# Side-chain swaps in a nanobody against a TetR family regulator

The target was a TetR family transcriptional regulator from Paracoccaceae.

Target sequence: MSRPRSVPDAKVMSVVRKLLASGGERAASFAAVSQAAGLAGSSLVQRYGSRQGMVRAALVDGWSDLMARTEAAAGAAPRGAKGGTGFLKQLERGGGDLIALLAPRQRDPALRDLAEGWRARVEAELALRIGTGEGQKPARARDAATLAFAAWLGRLLWQQAGPGGATGLKLKTIVRGRG

Starting nanobody, numbered sequentially rather than by an antibody scheme: QVQLQESGGGLVAAGGSLRLSCAASGNIFNIGVVGWYRQAPGKERELVASILSPYFTLYADSVKGRFTISRDNAKNTVYLAMASLKPEDTAVYYCAAAPLNTGSFKGLSASDYQYWGQGTQVTVSS

All structures and binding effects described here were computed, not measured.

## 1. Position 104

Swapping S to I at position 104, in the binder's CDR3, was expected to hurt binding. S104 had rested against target P109 and hydrogen-bonded to target D113, whereas the variant could not be placed reliably. Isoleucine has no hydroxyl to offer a carboxylate, which may explain the loss.

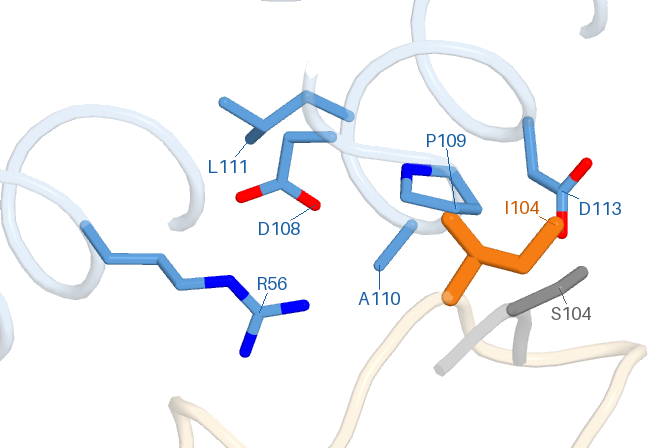
S to I at position 104, overlaid on the earlier pose near target P109 and D113, with the old side chain gray, the new one orange and target residues blue. Throughout, dashed lines are the polar contacts of just the one model drawn; a bond that most other predictions lack is treated as absent in the text.

## 2. Positions 55, 56 and 104

A variant combining Y to D at position 55, F to M at position 56 and S to T at position 104 underperformed the starting design in silico. In CDR2, Y55 had lain against target M67, A68 and E71, and F56 against target L114. No dependable pose emerged. Threonine kept a hydroxyl for target D113, but both rings were gone and aspartate could have repelled target E71. The individual effects were not separable.

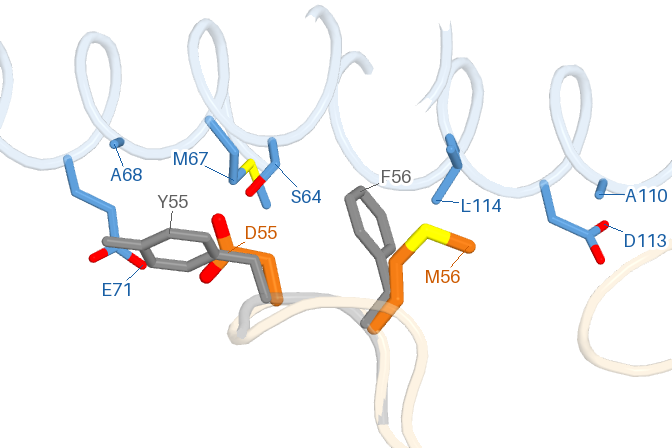
Y to D at position 55 and F to M at position 56, overlaid on the earlier pose near target M67, A68, E71 and L114.

## 3. Positions 53, 101 and 104

The calculation disfavored S to Y at position 53, N to F at position 101 and S to R at position 104, made together. Binder S53 had only grazed target S64, as had binder N101 target R56. The variant's placement was uncertain. Arginine could in principle pair with target D113, but all three side chains grew substantially and may have crowded the interface.

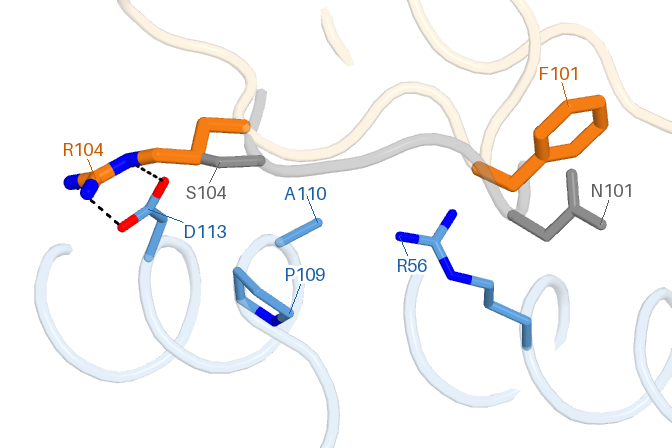
N to F at position 101 and S to R at position 104, with target R56, P109 and D113.

## 4. Position 30

With N to R at position 30, in CDR1, the nanobody was predicted to bind more tightly. N30 had contacted target Y48 and hydrogen-bonded to its backbone. R30 gave up that bond but packed against target D9, R47 and Y48 and formed a salt bridge with D9. The charge pairing and wider contact apparently outweighed the nearby positive charge of target R47. This variant became the best design so far.

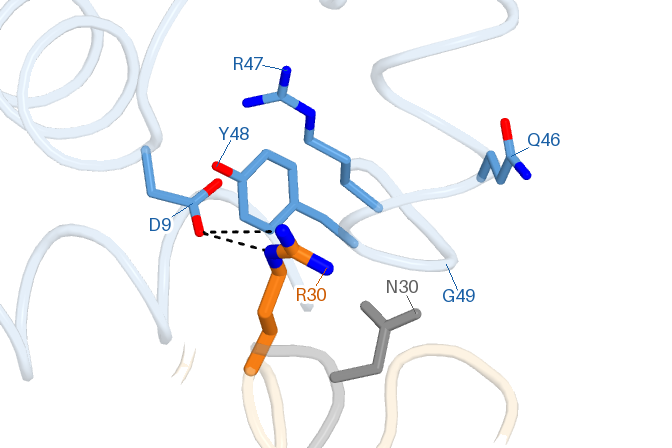
N to R at position 30, with target D9, R47 and Y48.

## 5. Position 53

Changing S to G at position 53, in CDR2, was expected to hurt badly, and the swap was dropped. S53 had only brushed target V60 and S64, yet the variant had no reliable pose. Such light contacts did not explain the size of the loss, though glycine may have loosened the loop.

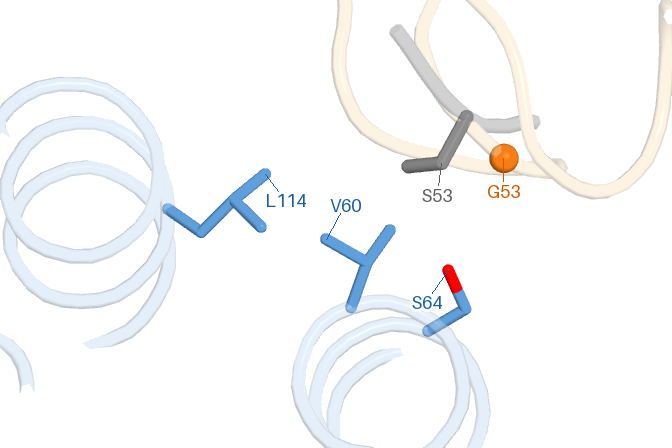
S to G at position 53, with target V60 and S64.

## 6. Positions 56, 100 and 105

Together, F to V at position 56, L to D at position 100 and F to S at position 105 were strongly disfavored by the calculation. In the best design so far, F56 sat against target W63, M67 and L114. Binder L100 leaned on target R56 and bonded to it through the backbone, while the backbone of binder F105 bonded to target D113. The variant could not be positioned with confidence. Shrinking or replacing three hydrophobic side chains plausibly cost more than aspartate could gain near target R56, but no single swap could be blamed.

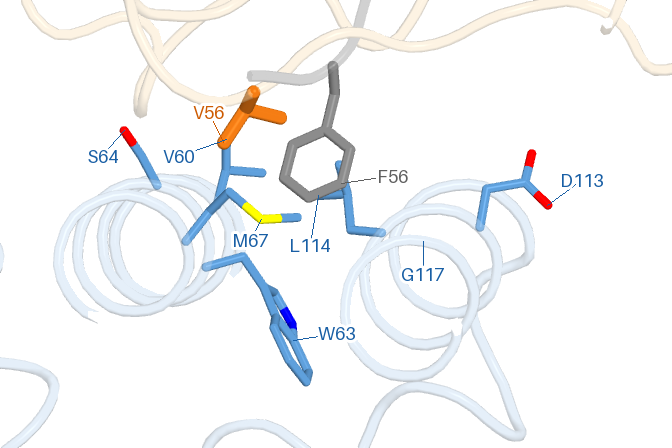
F to V at position 56, with target W63, M67 and L114.

## 7. Position 30

The swap of R to W at position 30 was predicted to make the binder bind more weakly, so arginine stayed. R30 had bridged to target D9 and lain along target R47 and Y48, while the pose with W30 was unresolved. A neutral ring cannot form that salt bridge, a likely reason for the decline.

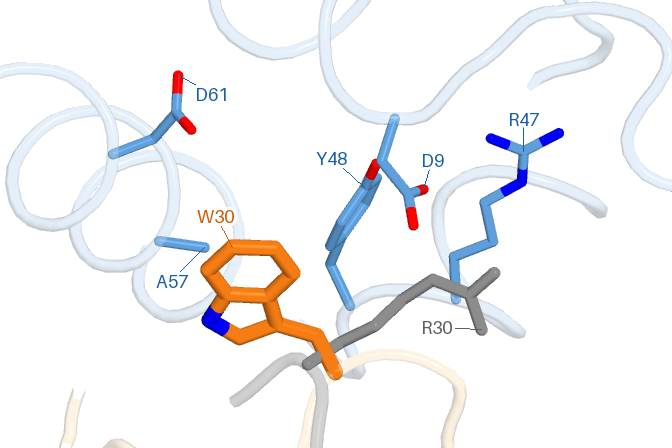
R to W at position 30, with target D9, R47 and Y48.

## 8. Positions 55 and 56

Pairing Y to L at position 55 with F to M at position 56 gave a variant that underperformed in silico by a wide margin. Y55 had covered target M67, A68 and E71 and, in the best design so far, also hydrogen-bonded to E71. F56 had met target W63, M67 and L114. No trustworthy pose was obtained. Both replacements were hydrophobic, suggesting that this surface also needed ring shape or the tyrosine hydroxyl.

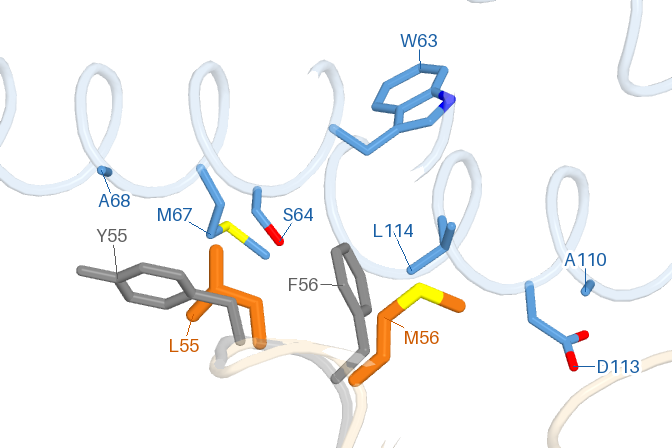
Y to L at position 55 and F to M at position 56, overlaid on the earlier pose near target W63, M67, A68 and L114.

## 9. Positions 53 and 102

S to T at position 53 together with T to S at position 102 was expected to help. Where S53 had merely skimmed target V60 and S64, T53 packed against S64 and hydrogen-bonded to it. Its added methyl may have steadied the hydroxyl in a useful orientation. Binder position 102, in CDR3, made no persistent target contact with either residue. The contacts thus pointed to T53, although it was not tested alone. Both swaps entered the best design so far.

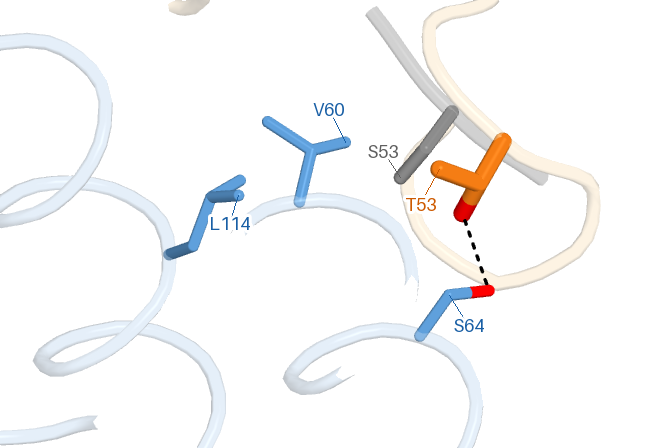
S to T at position 53, with target V60, S64 and L114.

## 10. Positions 98, 103 and 105

Three CDR3 swaps, A to K at position 98, G to I at position 103 and F to W at position 105, jointly outperformed the best design so far in silico. W105 kept the backbone hydrogen bond to target D113 and added packing against D113 and L114, as might be expected of a broader ring. I103 lightly touched target P109 and A110, where glycine had brushed only A110. Neither A98 nor K98 held a steady target contact. The gain could not be assigned to one swap, and all three were carried forward.

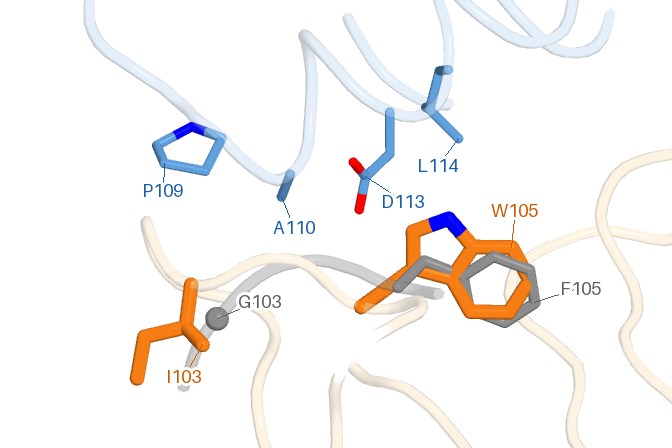
G to I at position 103 and F to W at position 105, with target P109, A110, D113 and L114.

## 11. Position 104

A variant with S to F at position 104 was predicted to bind much more weakly and was set aside. F104 packed against target P109 and D113 but lost serine's hydrogen bond to D113. In CDR1, N27 also lost its bond to the backbone of target R47. As with isoleucine, nonpolar bulk seemed a poor substitute for the hydroxyl.

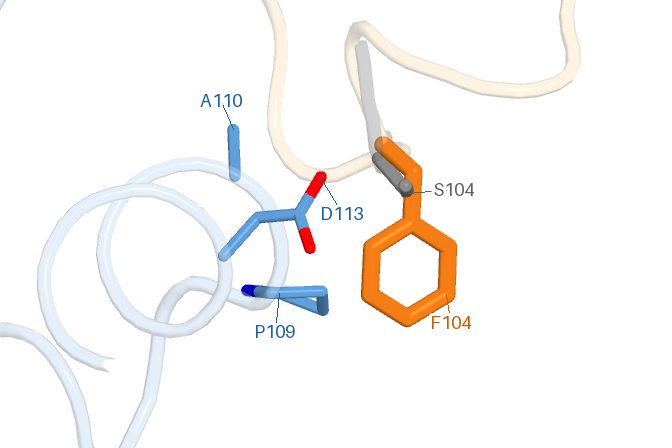
S to F at position 104, with target P109, A110 and D113.

## 12. Position 30

R to Y at position 30 was disfavored by the calculation, and R30 was retained. Y30 still touched target D9 but lost the salt bridge and the contacts with target R47 and Y48. New packing between binder L100 and target V60 did not compensate. Like the tryptophan result, this suggested that the site favored a long, positively charged side chain.

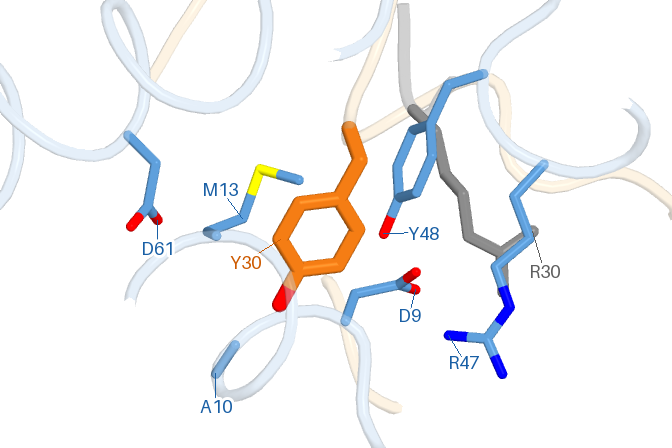
R to Y at position 30, with target D9, R47 and Y48.

## 13. Positions 100, 103 and 104

Introducing L to V at position 100, I to V at position 103 and S to V at position 104 was expected to hurt severely. The binder moved on the target. L100 had packed against target R56 and A110, but V100 only grazed target Y48 and A57. V103 met target R56 instead of skimming P109 and A110, and V104 brushed target A110 with no bond to D113. Binder I31 gained contact with target A57, while N27 slipped off target R47 and R30 off both R47 and Y48. The combined CDR3 changes appeared to unseat CDR1 too, and none was kept.

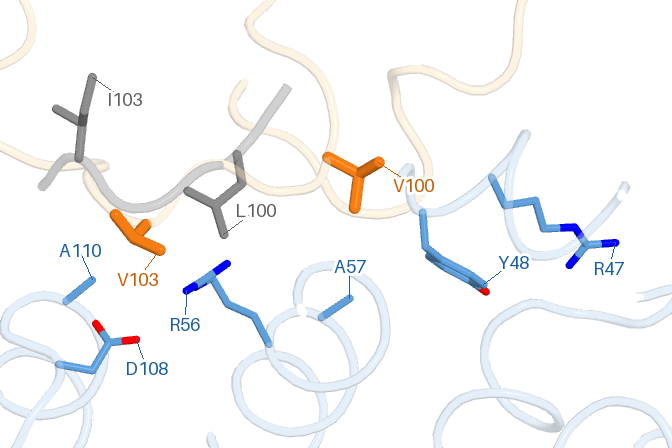
L to V at position 100 and I to V at position 103, with the old binder overlaid on the new pose near target Y48, R56, A57 and A110.

## 14. Position 104

S to T at position 104 left predicted binding essentially unchanged, so serine remained. T104 preserved the hydrogen bond to target D113. Threonine resembles valine in shape but carries a hydroxyl, supporting the inference that this group was what the position needed. It also made the CDR2 swaps the likelier cause of the loss in variant 2, although that variant had a different background.

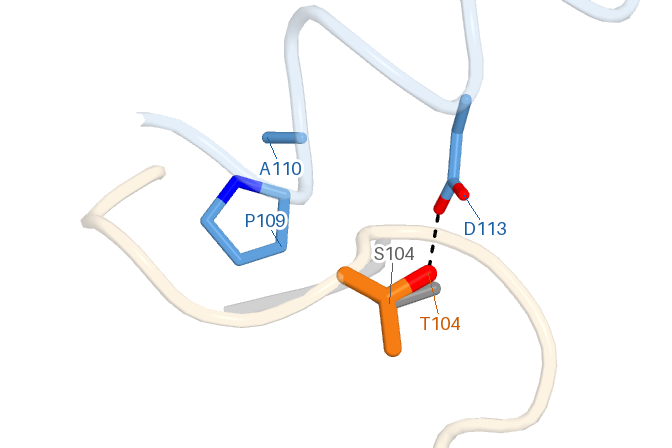
S to T at position 104, with target P109, A110 and D113.

## 15. Positions 31, 103 and 105

Combining I to F at position 31, I to G at position 103 and W to F at position 105 underperformed the best design so far in silico. In CDR1, F31 kept isoleucine's contact with target Y48 and added A57, but neighboring R30 lost its packing against target R47 and Y48. G103 brushed only target A110, and F105 kept its backbone bond to target D113 without tryptophan's packing on D113 and L114. Binder F56 also lost contact with target S64. Either the bulkier F31 or the two CDR3 reversions could have been responsible.

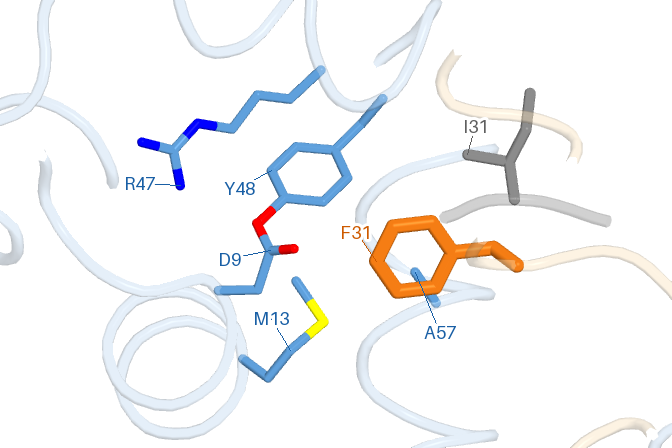
I to F at position 31, with target R47, Y48 and A57.

## The resulting design and the target's preferences

The best design overall was variant 10, which carried R30, T53, K98, S102, I103 and W105. It was predicted to bind much more tightly than the starting nanobody, with moderate confidence in the modelled interface.

Final sequence: QVQLQESGGGLVAAGGSLRLSCAASGNIFRIGVVGWYRQAPGKERELVASILTPYFTLYADSVKGRFTISRDNAKNTVYLAMASLKPEDTAVYYCAAKPLNSISWKGLSASDYQYWGQGTQVTVSS

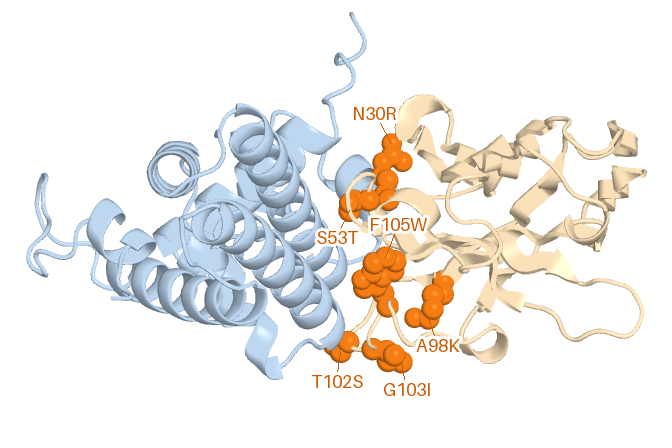
The final complex, with the target pale blue, the binder pale orange and side chains that differ from the start as orange spheres.

In CDR1, the predictions favored arginine at position 30, paired with target D9 and lying along R47 and Y48. Beside it, binder N27 bonded to the backbone of target Q46 and R47, and binder I31 rested on target Y48.

In CDR2, they favored a small hydroxyl-bearing residue at position 53, facing target S64, and keeping the rings of Y55 and F56, though neither ring was swapped alone. Together with binder L52, these rings covered the largely hydrophobic surface of target V60, W63, M67, A68 and L114.

In CDR3, they favored serine or threonine at position 104 for target D113 and, as part of a combined change, tryptophan at position 105 against target D113 and L114. Binder L100 packed against target R56 and A110, and binder S102 hydrogen-bonded to R56 in the final model.

The calculations argued against aromatic residues at binder position 30, glycine at 53 and nonpolar side chains at 104, and against combinations that removed the CDR2 rings or replaced L100.